Tracing side-chain changes in a minibinder against a peptidoglycan ligase

The starting design was a 66-residue minibinder that laid two helices against its target, UDP-N-acetylmuramoyl-L-alanyl-D-glutamate--2,6-diaminopimelate ligase from Eubacteriales. All structures and binding outcomes described here were computed, and none was checked by experiment.

Target sequence, possibly a single domain of the enzyme: MELVPISKKFTILLDYAHNEVSTESLLTTLRAYKPHRLVVVFGCGGNRSKLRRYGMGEICAKMADFSILTEDNNRFEKVEDILADIRVGMNKGNPDAKFVEIPDRLDALHYAVDHAQEGDLIAVIGKGHETYRDREGVKTPFLERELLEEYAQQIGLE

Starting binder sequence: MEEELDELEEEFLEAMQLAFHAFLREAIAGGFDLEELSEYFKLFNEFFEEFKEFFEEFKREVLESQ

Here is the predicted structure of the unmutated complex.
Amino acid sequence: MELVPISKKFTILLDYAHNEVSTESLLTTLRAYKPHRLVVVFGCGGNRSKLRRYGMGEICAKMADFSILTEDNNRFEKVEDILADIRVGMNKGNPDAKFVEIPDRLDALHYAVDHAQEGDLIAVIGKGHETYRDREGVKTPFLERELLEEYAQQIGLE
Amino acid sequence: MEEELDELEEEFLEAMQLAFHAFLREAIAGGFDLEELSEYFKLFNEFFEEFKEFFEEFKREVLESQ
């Protein structure tokens, strides 16, 4: 778990949580701070069990106020197919769940910052301190702390 | 065998996260704010990453000893 102190108005943190059990535990813990909204940015890996996708969707739909569904390490799967499976879990967990789907994770991080409300707690989960993004077996640099800090600087975030 | 070791690693990492969350819940109840807890996040992250590296070495040794 890592705080990314890019604003005084809202809190954003990175965490390794990437399964239902650890995500439920994380979100339960963060609720104790009584944020304005608990927002989750997450995806699921490609070429991995679909059960995790359904479970992650279900728990985030139940426990987050708003979810941003995006890519993680897609590997050899299409991100759209992964998101569709997560959506099944979202609808099962809460048919009225509020969420958006943003396939590109950098765009998802920007969206989270751009639409953050005062007092929000945003948990960006799954990658933790991981330094790469895997698309079609190609790992490219992707360090979320730096990307968020760079974006905050670019837009003059306080 | 490799799948079993990967599942075991996941179980260890999950248990470490749950234990840390239990610590955080107690600290929050004790009145600590997120900024005060950020140094504990760093310490846990270092321990967490060192464990992952150690487990990868353990896994390699087990698979090589087949």

The binder's first helix made most of the contacts. Its Glu10, Glu14 and Gln17 hydrogen-bonded to a target loop at His18, Asn19 and the backbone of Ala17, respectively, while its Leu13 rested on target Tyr16. Farther along, binder Leu18, His21, Leu24, Arg25 and Ile28 followed a target helix from Val21 to Tyr33. From the second helix, binder Leu34 met target Leu3 and Tyr33, Phe41 covered target Met1 and Leu3, Asn45 bridged target Met1 and His129, and Phe48 leaned on target Tyr16. Each trial changed residues of the baseline, meaning the best binder so far.

Trial 1 changed Leu24 to Phe and Glu35 to Asp, and computed binding went down. Leucine had lain against both target Met1 and Thr29, whereas phenylalanine kept only Met1, suggesting that a rigid ring fitted this space less well. Position 35 only grazed target Leu3 with either acid.

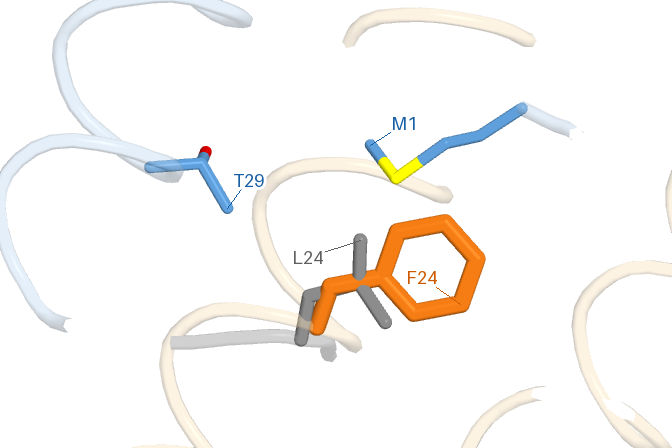
Leu24 to Phe beside target Met1 and Thr29, with the old side chain gray, the new one orange and target residues blue. Each close-up shows one of several predicted models, with close polar atoms joined by dashes; the description keeps to bonds found in a majority of the models.

In trial 2, Glu10 to Arg, Phe41 to Tyr and Phe48 to Met were expected to reduce affinity greatly. The tyrosine kept the old packing and added a hydrogen bond to target Tyr33. However, binder position 10 lost its bond to target His18, and positions 48 and 13 both came away from target Tyr16. A looser hold on that loop probably outweighed the new bond.

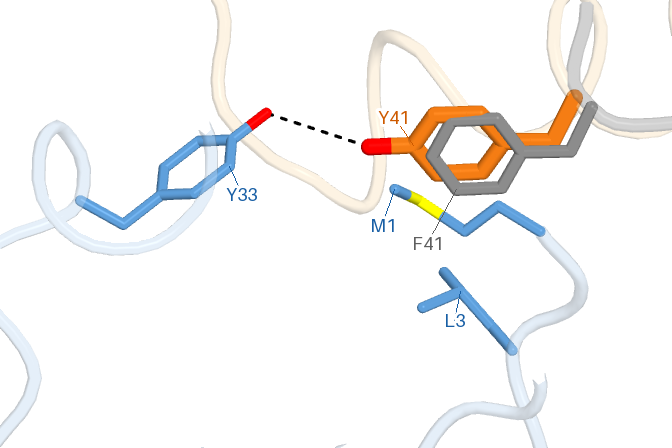
Phe41 to Tyr with target Met1, Leu3 and Tyr33.

Trial 3 paired Ile28 to Arg with Phe41 to Ile, and computed binding went up. Arginine preserved the packing against target Ala32 and Tyr33 and added a hydrogen bond to the Ala32 backbone. Its long nonpolar stem and hydrogen-donating tip plausibly suited the end of a helix, where carbonyls often lack partners. Binder Ile41 still covered target Met1 and Leu3. Neither change was tested alone, and both entered the baseline.

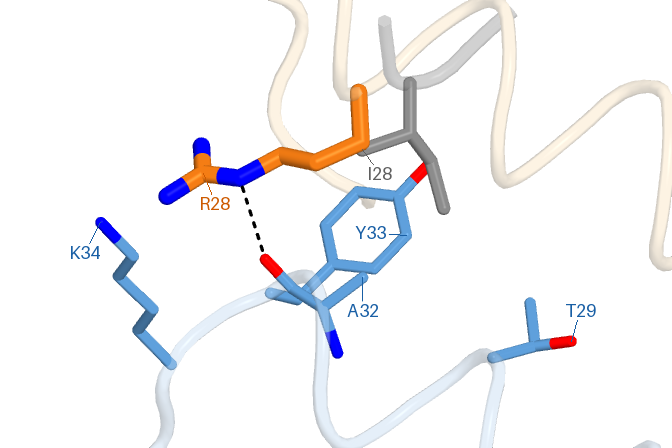
Ile28 to Arg near target Thr29, Ala32, Tyr33 and Lys34.

Leu13 to Glu, Asn45 to Leu and Glu49 to Arg, in trial 4, left computed binding about level. Binder position 13 gave up its packing on target Tyr16, position 45 traded target Met1 and His129 for Glu2, and position 49 stayed against His129. A new salt bridge from binder Glu10 to target Arg52 may have offset the losses. The changes were not kept.

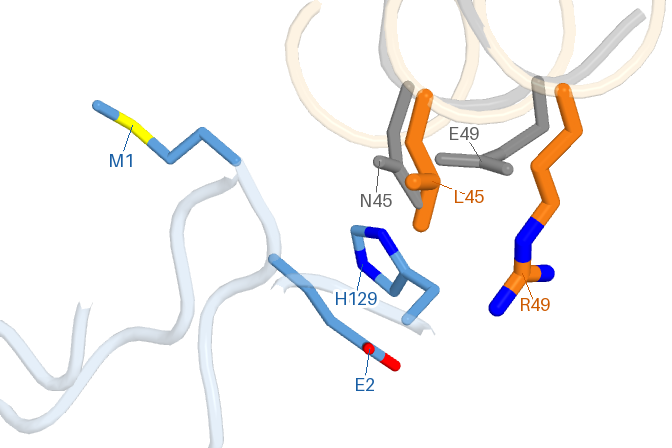
Asn45 to Leu and Glu49 to Arg by target Met1, Glu2 and His129.

Trial 5 introduced Arg28 to Val, Ile41 to Met and Glu49 to Leu, which sent computed binding sharply down. All three retained their packing partners, but the valine side chain could not hydrogen-bond to the backbone of target Ala32. That loss was a plausible cause, although the other changes may have contributed.

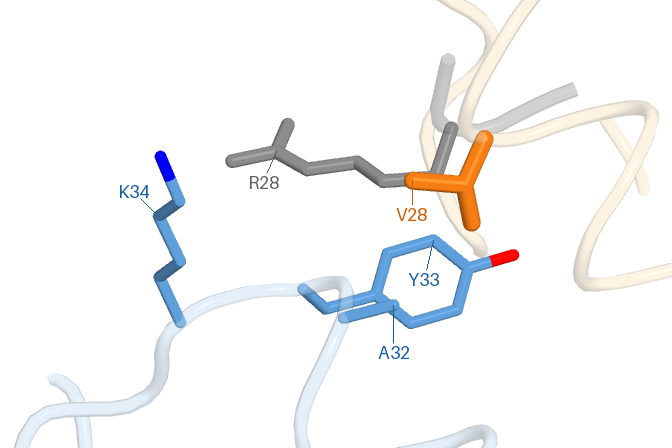
Arg28 to Val beside target Ala32, Tyr33 and Lys34.

For trial 6, Leu24 to Asp, Arg25 to Tyr and Arg28 to Lys were expected to reduce affinity severely. The original residues had gripped target Met1, Thr29, Ala32 and Tyr33. The variant could not be placed reliably on the target, so its contacts were unknown. Burying a charge in leucine's nonpolar spot was one possible problem.

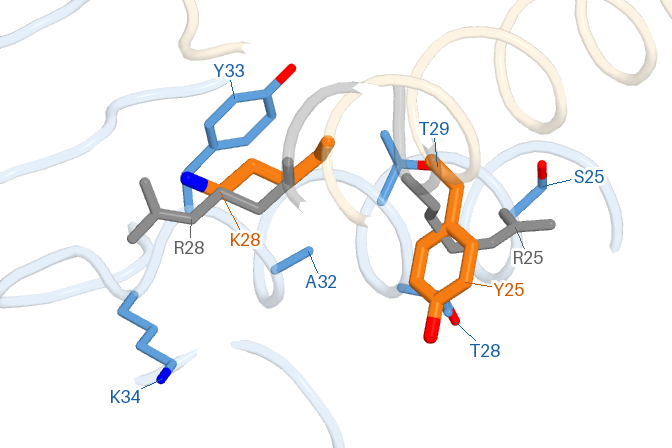
Arg28 to Lys and Arg25 to Tyr, with target Ser25, Thr29, Ala32 and Tyr33.

With Gln17 to Ala, Leu18 to Gln and Leu34 to Met in trial 7, computed binding went far down. Alanine lost glutamine's light contacts around target Asp15, and the polar Gln18 only brushed target Val21 and Ser25, where leucine had packed. Binder Met34 kept target Tyr33 but exchanged Leu121 for Leu3. Poorer nonpolar cover of the target helix may explain part of the drop.

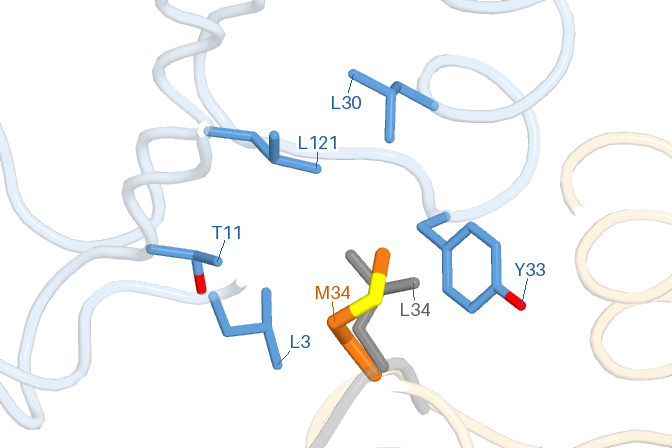
Leu34 to Met among target Leu3, Thr11, Leu30, Tyr33 and Leu121.

Trial 8 combined Arg25 to Gln with Arg28 to Thr, and a large reduction in affinity was expected. Glutamine preserved the hydrogen bond and packing at target Thr29. Threonine bonded to target Tyr33 instead of the Ala32 backbone, while binder Leu18 and His21 each lost some packing. Shorter, neutral side chains seemed unable to replace the two arginines despite still making hydrogen bonds.

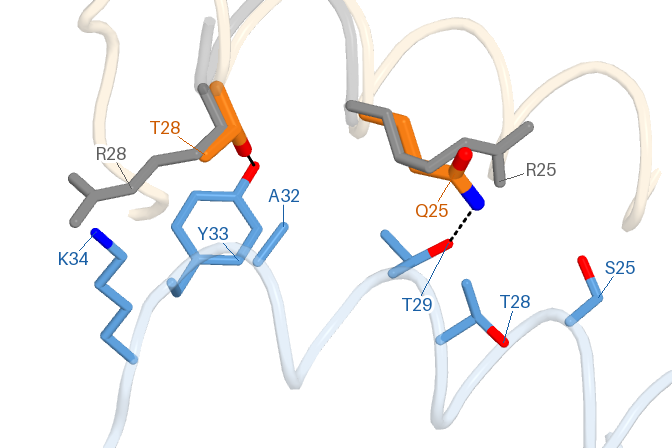
Arg28 to Thr and Arg25 to Gln along target Ser25, Thr29, Ala32 and Tyr33.

In trial 9, His21 to Asn, Ser38 to Phe and Phe48 to Val drove computed binding steeply down. Asparagine kept the hydrogen bond to target Ser25 but lacked the ring's packing against Ser25 and Leu26, and valine scarcely reached target Tyr16. Binder Phe38 gained contact with target Leu3 and Pro5, apparently too little to repay the removal of two rings.

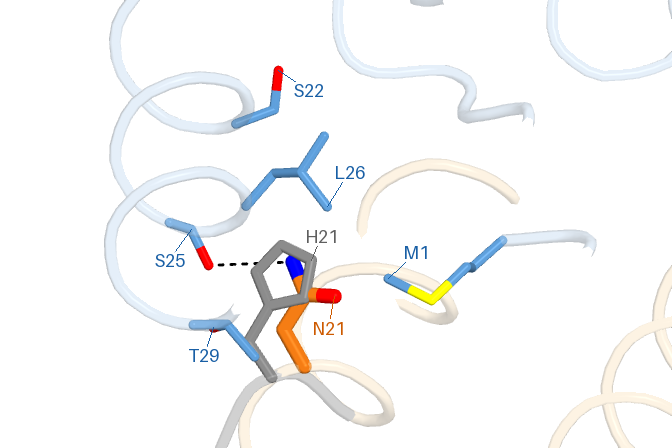
His21 to Asn with target Met1, Ser22, Ser25, Leu26 and Thr29.

Trial 10, Leu13 to Phe with Asn45 to Thr, was expected to reduce affinity. Despite its size, phenylalanine made only glancing contact with target Tyr16. Threonine lost the hydrogen bond to target His129 and formed one to the Met1 backbone. Similar losses had been tolerated in trial 4, so the contacts did not clearly explain this result.

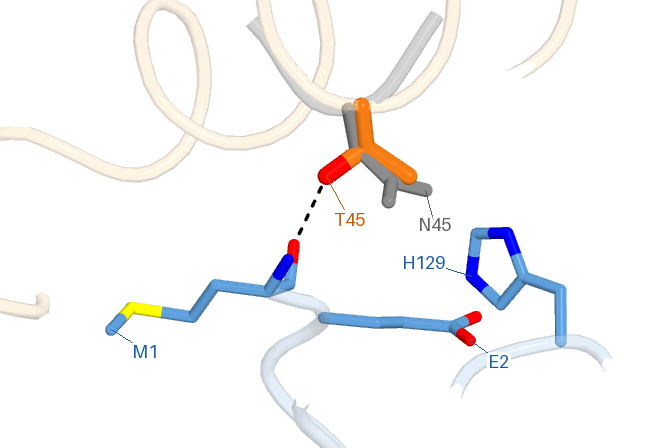
Asn45 to Thr near target Met1, Glu2 and His129.

Arg25 to His and Asn45 to Gly followed in trial 11, and computed binding went down. Histidine still lay against target Thr29 but made no hydrogen bond to it. Glycine left target Met1 and His129 almost untouched, and its flexibility may also have weakened the binder's second helix.

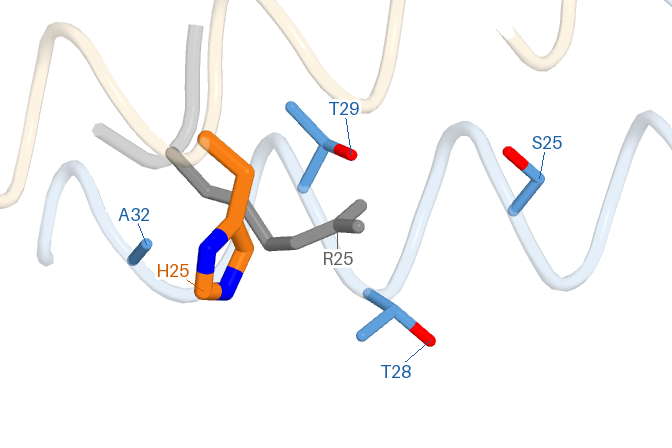
Arg25 to His beside target Ser25, Thr28, Thr29 and Ala32.

Trial 12 changed Glu14 to Gln and Arg28 to Tyr, a pair expected to reduce affinity greatly. The contacts offered no explanation: glutamine kept target Asn19 and Val21, and tyrosine kept both the packing and the bond to the target Ala32 backbone. That bond therefore did not guarantee a good outcome. Arginine's charge or flexibility might have mattered, as might the charge removed at binder position 14.

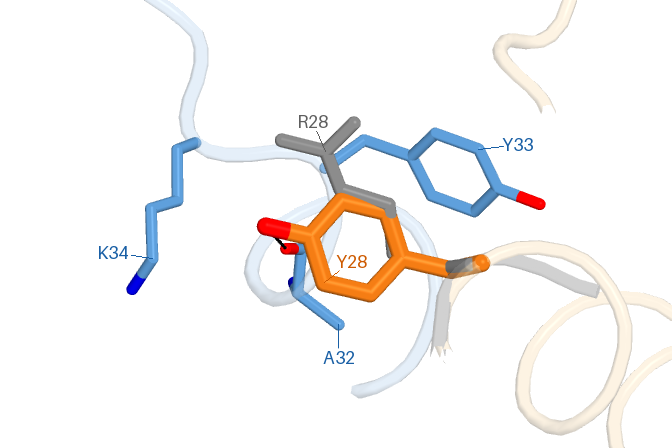
Arg28 to Tyr with target Ala32, Tyr33 and Lys34.

After Leu13 to Gly and Leu34 to Val in trial 13, computed binding went a long way down. Glycine lost target Tyr16, and the shorter valine touched target Leu3 in place of Tyr33 and Leu121. Since trial 4 had tolerated losing that Tyr16 contact, the likelier causes were lost reach at binder position 34 or glycine's cost to the helix.

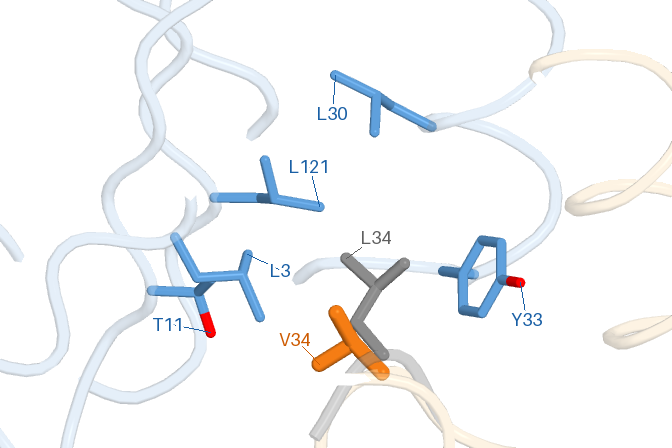
Leu34 to Val amid target Leu3, Thr11, Leu30, Tyr33 and Leu121.

Trial 14 brought Glu14 to Thr, Glu49 to Asn and Glu56 to Ala, which together were expected to enhance affinity. Threonine held target Asn19 and Val21 with a shorter side chain, its hydroxyl and methyl plausibly suiting that polar and nonpolar pair. Binder Asn49 took over the hydrogen bond to target His129 from Asn45, and position 56 remained out of contact. Binder Glu10 also gained bonds to target Asn19 and Arg52, and Gln17 to target Asp15. The credit could not be divided, and all three changes joined the baseline.

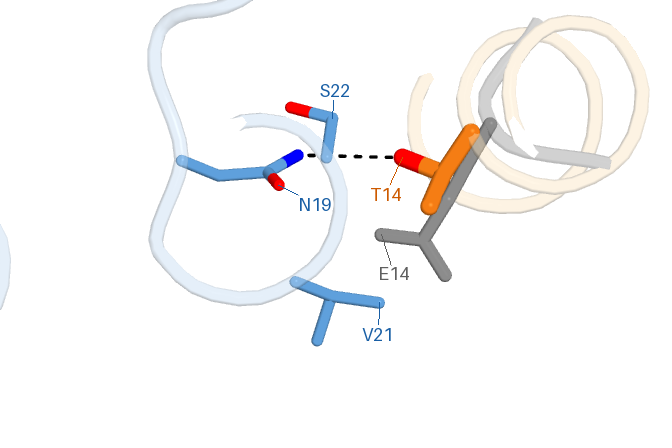
Glu14 to Thr by target Asn19, Val21 and Ser22.

In trial 15, Asp33 to Ser and Ile41 to Asn took computed binding sharply down. Position 33, in the binder's loop, skimmed target Tyr33 either way. Binder Asn41 kept target Met1 but lost Leu3, suggesting that a polar amide was a poor match for this greasy patch.

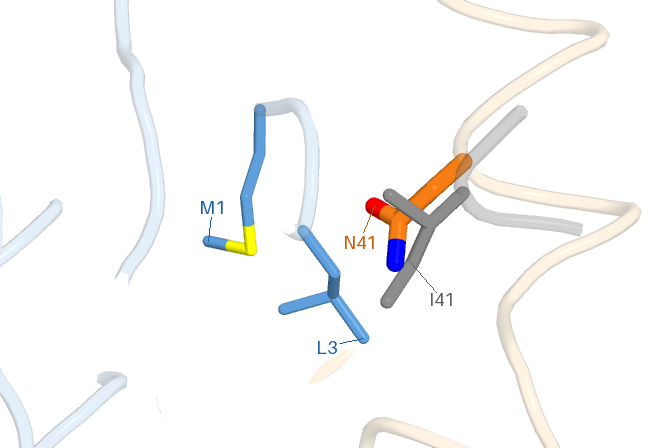
Ile41 to Asn beside target Met1 and Leu3.

Trial 16 tested Glu7 to Asp and His21 to Tyr, with little change in expected affinity. Binder position 7 stayed clear of the target. Tyrosine spread onto target Asp15 and Ser22 and hydrogen-bonded to Asp15 rather than Ser25. Meanwhile, binder Gln17 lost its own bond to Asp15 and Leu18 lost target Ser25, so gains and losses may have cancelled. The baseline stood.

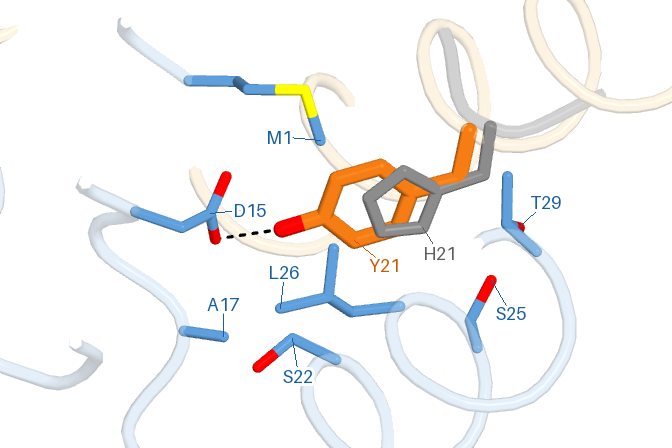
His21 to Tyr with target Asp15, Ser22, Ser25, Leu26 and Thr29.

Leu24 to Ser and Asn45 to Val, in trial 17, were expected to reduce affinity substantially. Serine retained target Met1 and the main-chain bond to target Tyr33 but no longer packed against Thr29. Valine lay against target His129, giving up both the packing and the hydrogen bond at Met1. Thinner contact from both helices probably contributed.

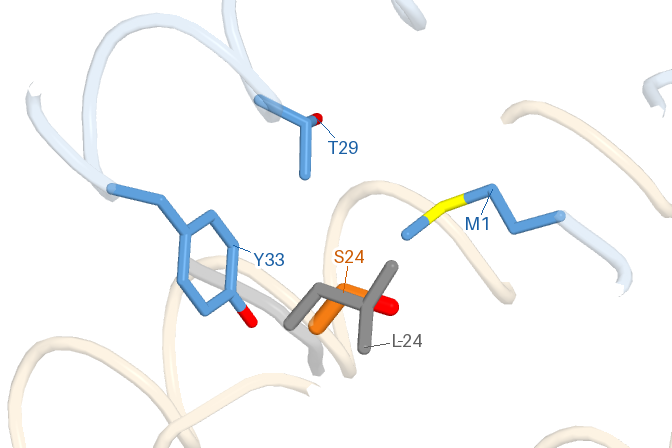
Leu24 to Ser near target Met1, Thr29 and Tyr33.

Trial 18 changed Ala19 to Gly, His21 to Tyr and Phe47 to Glu, and computed binding held roughly steady. Binder positions 19 and 47 had no lasting target contact before or after. Tyrosine again packed more broadly and took the bond to target Asp15 from binder Gln17, consistent with an even trade. These changes were not carried forward.

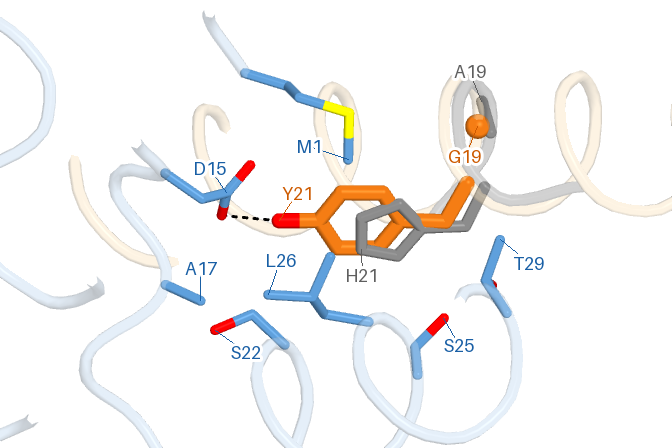
His21 to Tyr and Ala19 to Gly, with target Met1, Asp15, Ser22, Ser25, Leu26 and Thr29.

The best design overall came from trial 14 and carried Glu14 to Thr, Ile28 to Arg, Phe41 to Ile, Glu49 to Asn and Glu56 to Ala. Its interface was modelled with confidence, and its computed binding was far above that of the start.

Final binder sequence: MEEELDELEEEFLTAMQLAFHAFLREARAGGFDLEELSEYIKLFNEFFNEFKEFFAEFKREVLESQ

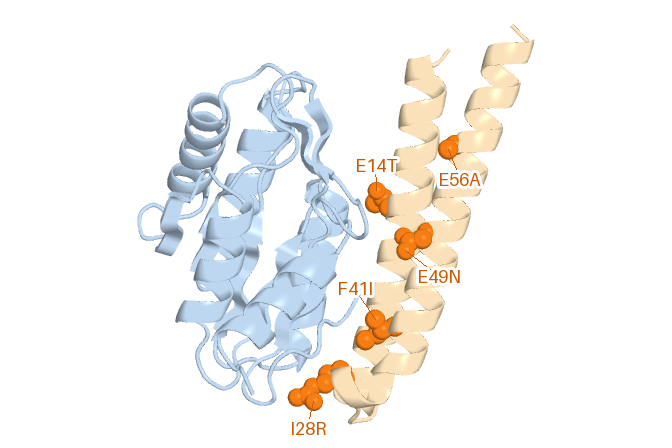
The final complex, with the target pale blue, the binder pale orange and side chains that differ from the start as orange spheres.

For this target, the predictions favored nonpolar packing bordered by hydrogen bonds, although every preference was inferred from changes made in groups. Along the target helix, they favored binder Leu18 and Leu24, a histidine or tyrosine ring at 21, and arginines at 25 and 28, the latter reaching the target Ala32 backbone. On the second helix, they favored Leu34 against target Tyr33 and Ile41 over target Met1 and Leu3. Around the target's loops, they favored polar partners in binder Glu10, Thr14, Gln17, Asn45 and Asn49, with Phe48 covering target Tyr16.

The predictions disfavored designs that replaced binder Arg28, put small or polar residues at 18, 24 or 41, shortened Leu34, removed the ring at 48, or placed glycine at helical contact positions. Extra bulk or an extra hydrogen bond was no assurance of better computed binding when existing packing was given up.